# Mutating a nanobody against a gammaproteobacterial sterol-binding protein

The surface this nanobody covers on its target, a sterol-binding protein from Gammaproteobacteria, is made of two helical stretches, a short strand and their adjoining loops. Methionines and valines lie there among small polar and acidic side chains.

Target sequence: MTTQELIDALIPAVDKFGGFPSSVKFKIGDASVIHVHNKEVVAEDKDASCTITMSLDTMKEIMAGETDAMSAVMEGDVEVEGDTSVAVSVQGLF

Starting nanobody: QVQLQESGGGLVQPGGSLRLSCAASGFTVGEHDMYWVRQAPEKGLEWVSTILGGSGDTYYKDSVKGRFTVSRDNAKNTLYLQMNSLKPEDAAQYYCAALIKEGKPFKAYRGQGTQVTVSS

The two are predicted to dock like this:
Amino acid sequence: MTTQELIDALIPAVDKFGGFPSSVKFKIGDASVIHVHNKEVVAEDKDASCTITMSLDTMKEIMAGETDAMSAVMEGDVEVEGDTSVAVSVQGLF
Amino acid sequence: QVQLQESGGGLVQPGGSLRLSCAASGFTVGEHDMYWVRQAPEKGLEWVSTILGGSGDTYYKDSVKGRFTVSRDNAKNTLYLQMNSLKPEDAAQYYCAALIKEGKPFKAYRGQGTQVTVSS
């Protein structure tokens, strides 16, 4: 999946969730960096309250419902930096 | 050194109740985000509940909302999960977990788990 394909998948999910008042940055695979603040989803590597790092395969598994984000954190497949309360909100996104 | 020890699992009939406990050492429960996760046979790990460090705000998987309550006793350094109206689909090994800052990224710890069995 390209960065734009990831953004296109995230936009409806973020909108349904109601947005992120605190910003979150997703670092997915080697190349995709996606910043989310409120309902704005952009391919920008800028500061965020919480940074969440995972492989593309892990992101695909979460989007497919084969695992959940917090379980992936507990297994070491997802890494969290910064404000972990924002990471709990990400659990509600998918 | 961080240690987590779950207890309180057992056999219960559908509609019954159990209270799980998680005794923690090596860190302060009230200062860290604490989690309950579970694993049923032939299934992956599934998030159940979170209680945030500091604020104590709680979050639940939709399927357990209204039936499960996460809480903590900071004086005993212990996390709890009150499980009411238990269903067969709740049967699983239940683990408590903590997300602890020991560098970047945060490091996750979990215990050995406690078994919950729901059968008629």

Residues are numbered sequentially along each chain, without an antibody numbering scheme. Every verdict on binding comes from scoring a predicted structure, so neither structures nor outcomes are measured. Each round mutates the parent, meaning the best design so far, and is compared with it.

## Round 1: p.Asp57Thr/p.Phe106Tyr

The binder's Asp57, in CDR2, has no lasting contact, while Phe106, in CDR3, pairs its backbone with target Val80 and rests on Glu81 and Thr84. What happens when they become threonine and tyrosine?

The pair is predicted to improve binding and is carried forward. Tyr106 keeps the old contacts, meets target Gly82 and hydrogen-bonds to its backbone, while Thr57 finds no steady partner. The new bond is a plausible cause, although neither mutation is tested alone.

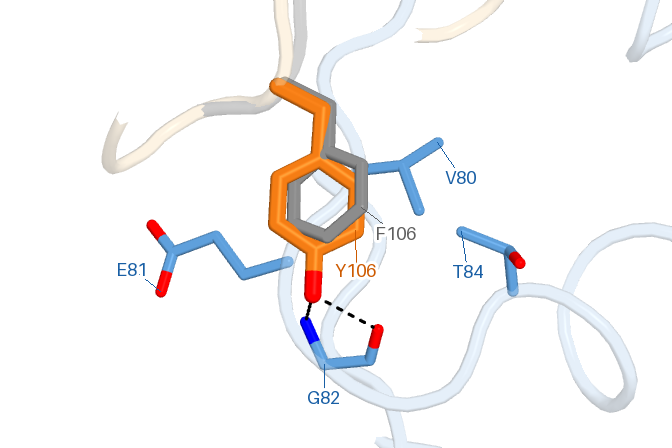
Binder p.Phe106Tyr beside target Val80, Glu81, Gly82 and Thr84, with the old side chain gray, the new one orange and the target's residues blue. Here and below, any dashes link polar atoms that lie close in one sampled model; some don't hold up in repeat predictions, and the text doesn't count them.

## Round 2: p.Ala108Pro

Ala108 in CDR3 lies against target Met74. How does proline fare there?

It ranks better and joins the parent. Pro108 still touches Met74, and the binder's Leu99 and Tyr106 gain contact with target Val73 and Val80, respectively. Proline restricts the backbone, which may hold the loop in a shape that suits this surface.

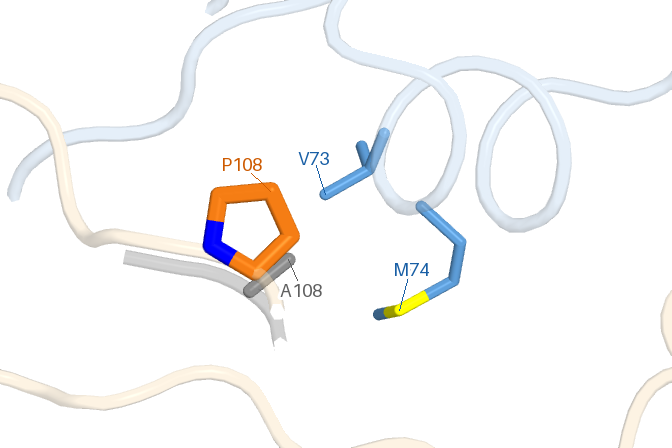
Binder p.Ala108Pro with target Val73 and Met74.

## Round 3: p.Tyr35Val/p.Tyr106Glu

Tyr35 in CDR1 covers target Met70 and Met74, and the binder's Tyr106 lies along Val80, Glu81, Gly82 and Thr84. What if valine and glutamate replace them?

Predicted affinity decreases sharply, so the parent stays. Val35 reaches only Met70. Glu106 keeps both hydrogen bonds but loses the packing against Glu81 and Gly82. A negative charge beside the acidic strand may be unfavorable, but its effect cannot be separated from the valine's.

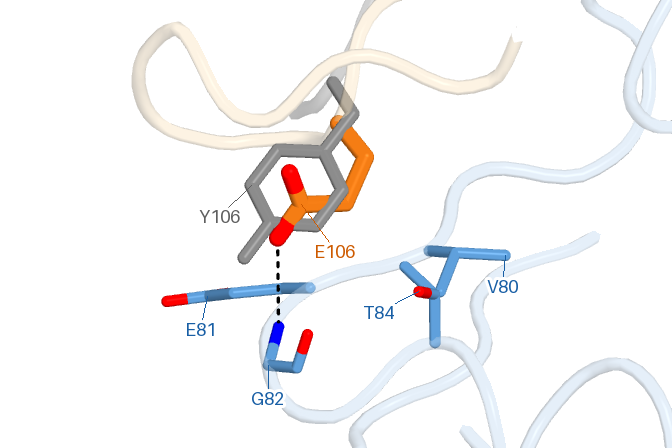
Binder p.Tyr106Glu with target Val80, Glu81, Gly82 and Thr84.

## Round 4: p.Leu52Glu

What does glutamate do in place of CDR2's Leu52, which leans on target Ser85?

It is expected to reduce affinity greatly and is dropped. Glu52 only grazes Ser85. The binder's Lys101 loses its hold on target Thr84, though Leu99 gains contact with target Val80. The likely cost is a carboxylate partly shielded from water with no partner to compensate.

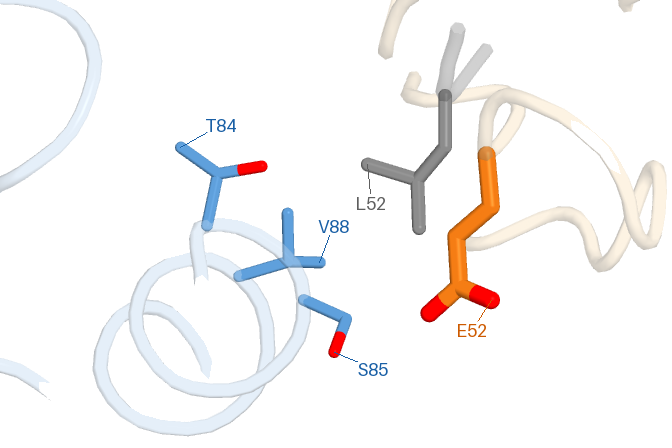
Binder p.Leu52Glu near target Thr84, Ser85 and Val88.

## Round 5: p.Lys101Gln/p.Tyr106His

In CDR3, Lys101 touches and hydrogen-bonds to target Thr84, while Tyr106 bonds to the backbones of Val80 and Gly82. How do glutamine and histidine compare?

Together they rank worse, and neither is kept. Gln101 makes no stable contact, and His106 retains both hydrogen bonds but no longer packs against Gly82. Either loss could account for the result.

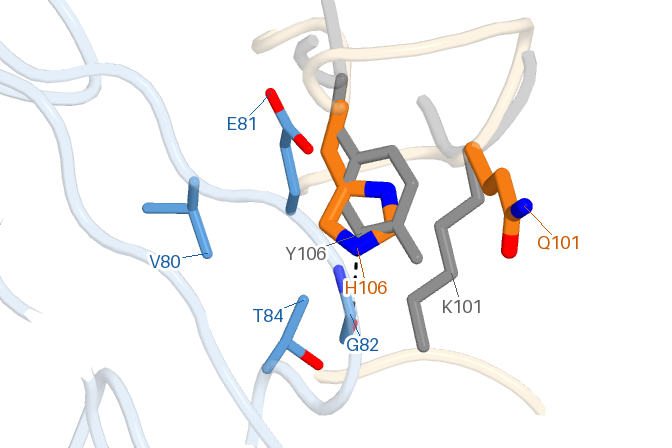
Binder p.Lys101Gln/p.Tyr106His with target Val80, Glu81, Gly82 and Thr84.

## Round 6: p.Asp33His

Asp33 in CDR1 forms a hydrogen bond with target Thr84. What follows from a change to histidine?

The mutation is predicted to impair binding severely and is discarded. His33 touches Thr84 and Val88 and hydrogen-bonds to Ser85. Meanwhile the binder's Leu52 shifts from Ser85 to Val88, and its Lys101 leaves Thr84. The ring may make its contacts at the expense of the surrounding fit.

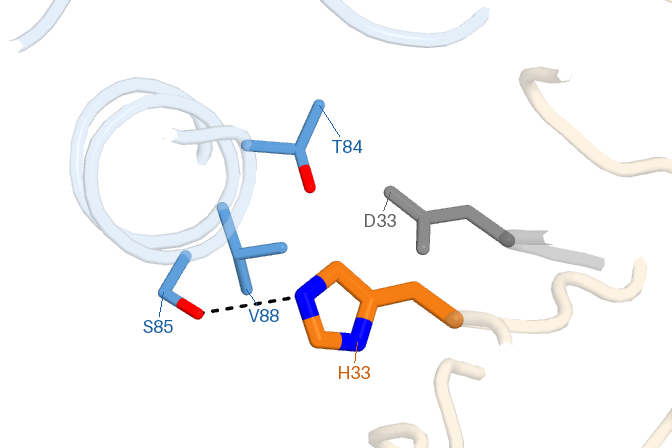
Binder p.Asp33His beside target Thr84, Ser85 and Val88.

## Round 7: p.Asp33Leu

What if the same Asp33, with its bond to target Thr84, becomes leucine?

Predicted affinity increases, making this the new parent. Leu33 rests against Thr84, the binder's Tyr35 gains hydrogen bonds to the backbones of target Met70 and Met74, and framework Val37 meets target Ser71. Bonds from binder Lys101 to Thr84 and from binder Leu45 to Ser71 are lost. A nonpolar side chain is probably easier to bury here than a charged one.

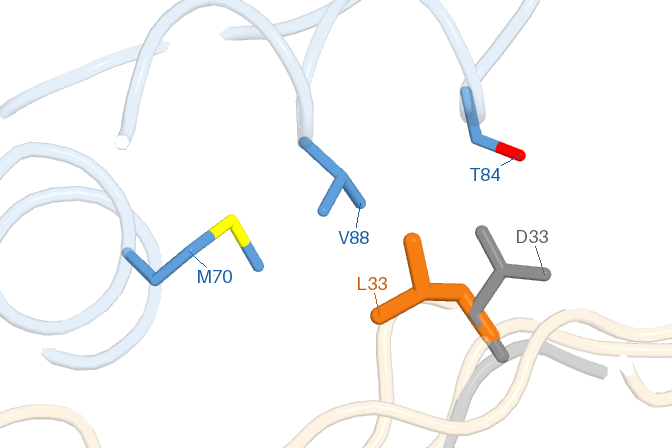
Binder p.Asp33Leu among target Met70, Thr84 and Val88.

## Round 8: p.Tyr35Lys/p.Leu99Val

The binder's Tyr35 now covers and bonds to target Met70 and Met74, and Leu99 in CDR3 sits on Val73 and Val80. What comes of substituting lysine and valine?

The design ranks far worse and is set aside. The prediction cannot place the nanobody reliably, so no new contacts can be described. A charge against the methionines or a shorter reach toward the valines could be responsible.

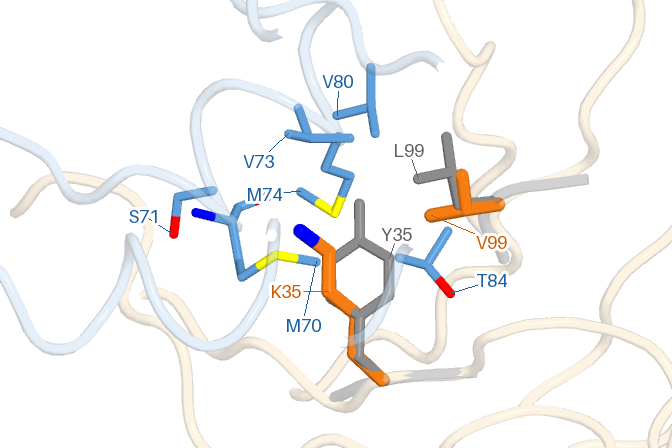
Binder p.Tyr35Lys/p.Leu99Val laid onto the parent's pose, with target Met70, Ser71, Val73, Met74, Val80 and Thr84.

## Round 9: p.Leu99Tyr

How does tyrosine serve in place of the binder's Leu99, against target Val73 and Val80?

Predicted affinity decreases steeply, and leucine stays. Tyr99 keeps both valines, adds Thr84 and hydrogen-bonds to the Val80 backbone. However, the binder's Tyr35 loses its bond to Met70, and its Val37 and Ala97 part from Ser71 and Met74. The larger ring may shift the nanobody's seat on that helix.

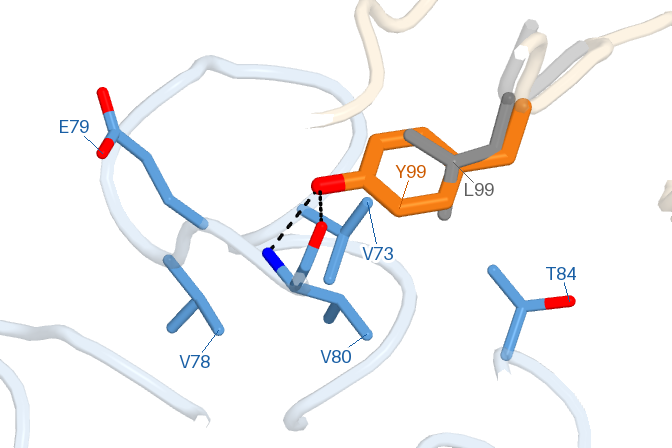
Binder p.Leu99Tyr with target Val73, Val78, Glu79, Val80 and Thr84.

## Round 10: p.Tyr35Ser

The binder's Tyr35 gives target Met70 and Met74 both packing and hydrogen bonds. What is the effect of serine there?

Serine is expected to enhance affinity and is carried forward. It only brushes the methionines, and framework Val37 and Leu45 lose contact with Met74. Yet the binder's Leu33 now reaches Met70, and Leu45 regains its backbone bond to target Ser71. Removing the ring may let the neighbors settle, though the contacts alone do not clearly explain the gain.

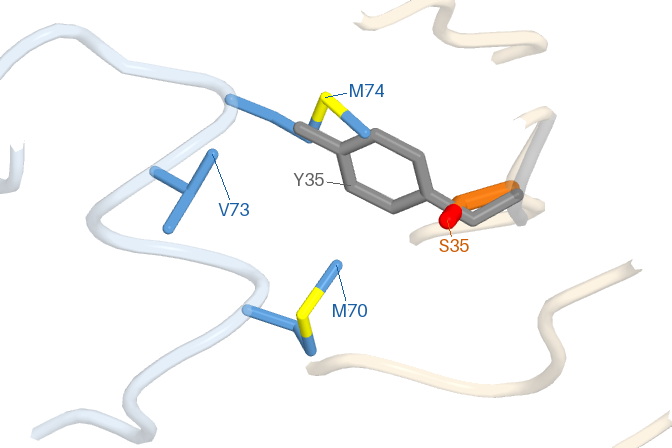
Binder p.Tyr35Ser facing target Met70, Val73 and Met74.

## Round 11: p.Leu33Ile

The binder's Leu33 spans target Met70 and Thr84. How does its isomer, isoleucine, compare?

It ranks far worse, leaving the parent unchanged. Ile33 touches Thr84 and Val88 but misses Met70. Branching closer to the backbone probably puts the same nonpolar bulk where it fits less well.

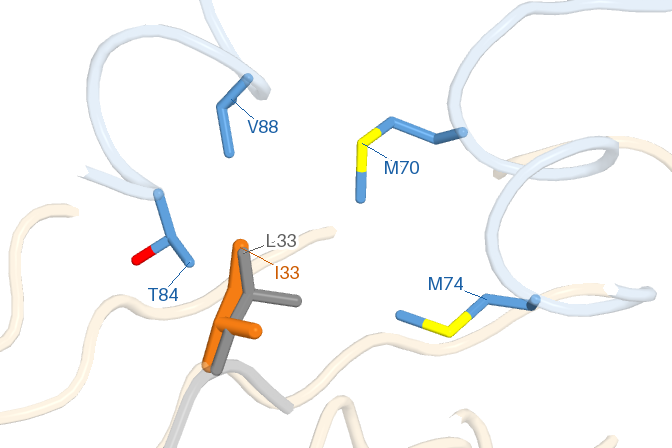
Binder p.Leu33Ile with target Met70, Met74, Thr84 and Val88.

## Round 12: p.Thr50Tyr

Thr50 in CDR2 makes only glancing contact with target Met70 and Val88. What does tyrosine do here?

It is predicted to impair binding heavily and is not kept. Tyr50 presses on both residues, while the binder's Leu33 trades target Thr84 for Met74 and Val88. The ring seems to crowd its neighbor out of position.

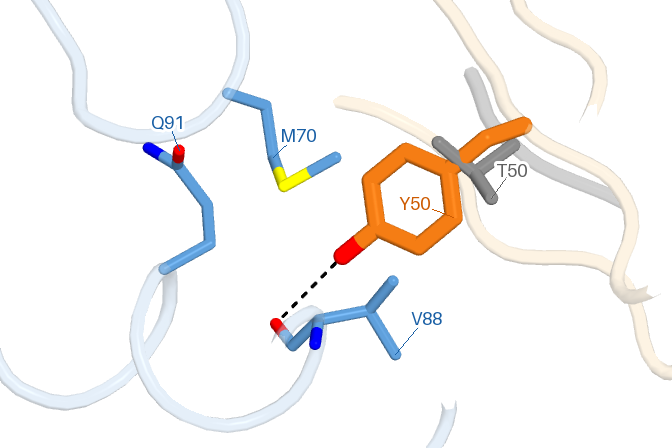
Binder p.Thr50Tyr near target Met70, Val88 and Gln91.

## Round 13: p.Pro108Phe

What happens when the binder's Pro108, resting on target Met74, becomes phenylalanine?

Predicted affinity decreases by a wide margin, so proline remains. Phe108 spreads over Met70, Val73 and Met74, but the binder's Leu99 moves from target Val73 and Val80 to Thr84. The added bulk probably rearranges CDR3, which also loses proline's restraint.

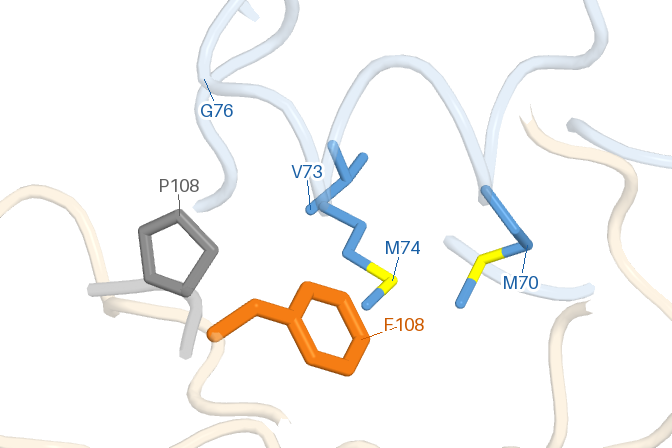
Binder p.Pro108Phe with target Met70, Val73, Met74 and Gly76.

## Round 14: p.Pro108Val

And if valine takes Pro108's place against target Met74?

The variant ranks worse and is dropped. Val108 touches both Val73 and Met74, and framework Val37 also reaches Met74, so the contacts do not explain the decline. Proline's backbone geometry may matter more than extra packing, which would also fit the results for alanine and phenylalanine.

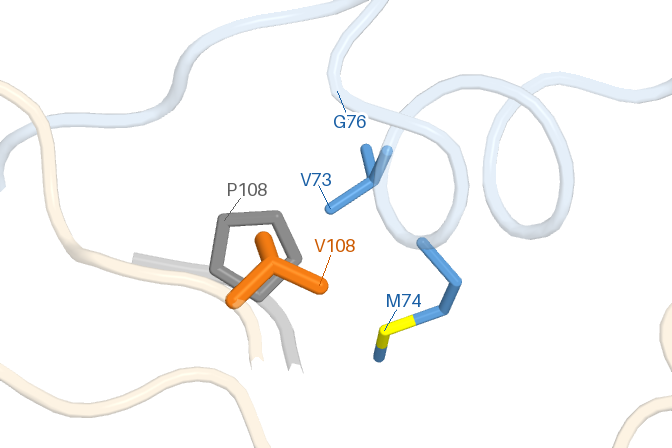
Binder p.Pro108Val beside target Val73, Met74 and Gly76.

## Round 15: p.Leu33Val

How does valine fare in place of the binder's Leu33, between target Met70 and Thr84?

It is expected to reduce affinity, and leucine is retained. Val33 touches only Thr84, while the binder's Leu99 and Tyr106 lose packing against target Val80 and Gly82, respectively. Like isoleucine, valine branches early and misses Met70, suggesting that leucine's shape matters here.

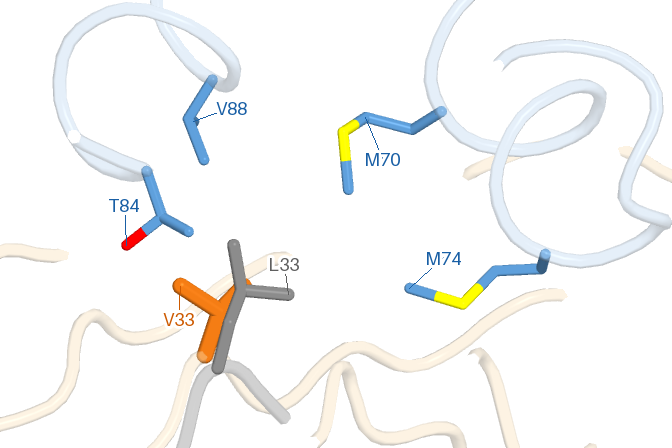
Binder p.Leu33Val with target Met70, Met74, Thr84 and Val88.

## Round 16: p.Tyr106His

The binder's Tyr106 lies along target Val80, Glu81, Gly82 and Thr84. What does histidine do there on its own?

Predicted affinity is essentially unchanged, and the parent stays. His106 keeps the hydrogen bonds to Val80 and Gly82 but gives up packing against Glu81 and Gly82, which therefore seems dispensable. This points to p.Lys101Gln as the cost in round 5, though that parent was different.

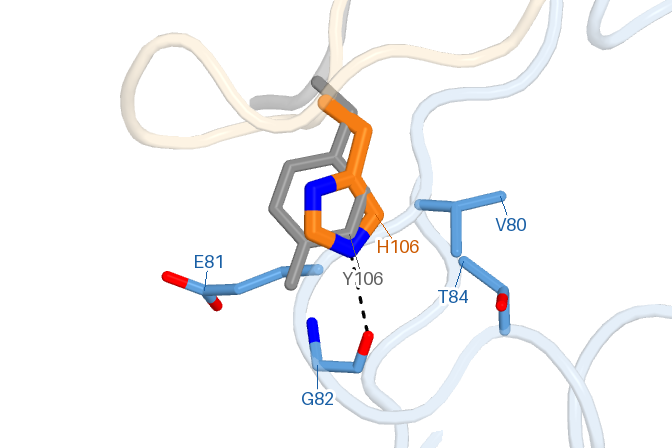
Binder p.Tyr106His with target Val80, Glu81, Gly82 and Thr84.

## Which design comes out best?

The design from round 10, carrying p.Asp33Leu/p.Tyr35Ser/p.Asp57Thr/p.Phe106Tyr/p.Ala108Pro, ranks far better than the start, and its interface is predicted with confidence.

Final nanobody: QVQLQESGGGLVQPGGSLRLSCAASGFTVGEHLMSWVRQAPEKGLEWVSTILGGSGTTYYKDSVKGRFTVSRDNAKNTLYLQMNSLKPEDAAQYYCAALIKEGKPYKPYRGQGTQVTVSS

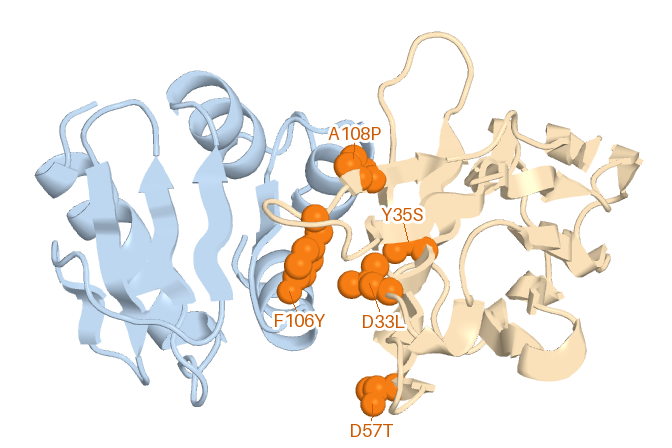
The final complex, with the target pale blue, the binder pale orange and side chains that differ from the start as orange spheres.

## What does this target want from a binder?

The predictions favor closely fitted nonpolar side chains: binder Leu33 on target Met70 and Thr84, Leu52 on Ser85, Leu99 on Val73 and Val80, and Ala97 and Pro108 on Met74. The framework also takes part, with the backbones of Leu45, Glu46 and Trp47 bonding to target Ser71, and Trp47 covering Met70 and Gln91.

Along the target's strand, they favor a CDR3 that pairs with the Val80 backbone and has a polar ring at binder position 106, tyrosine or histidine, bonding to Gly82. At binder position 35, small serine is preferred to tyrosine when Leu33 is present.

The predictions disfavor large rings at binder positions 50, 99 and 108, glutamate at 52, valine at 108, and histidine, isoleucine or valine at 33. Glutamate at 106, lysine or valine at 35 and valine at 99 are suspect, but appear only in paired mutations. Several poorly ranked side chains touch more of the target than those they replace, so a new contact is best judged together with what its neighbors give up.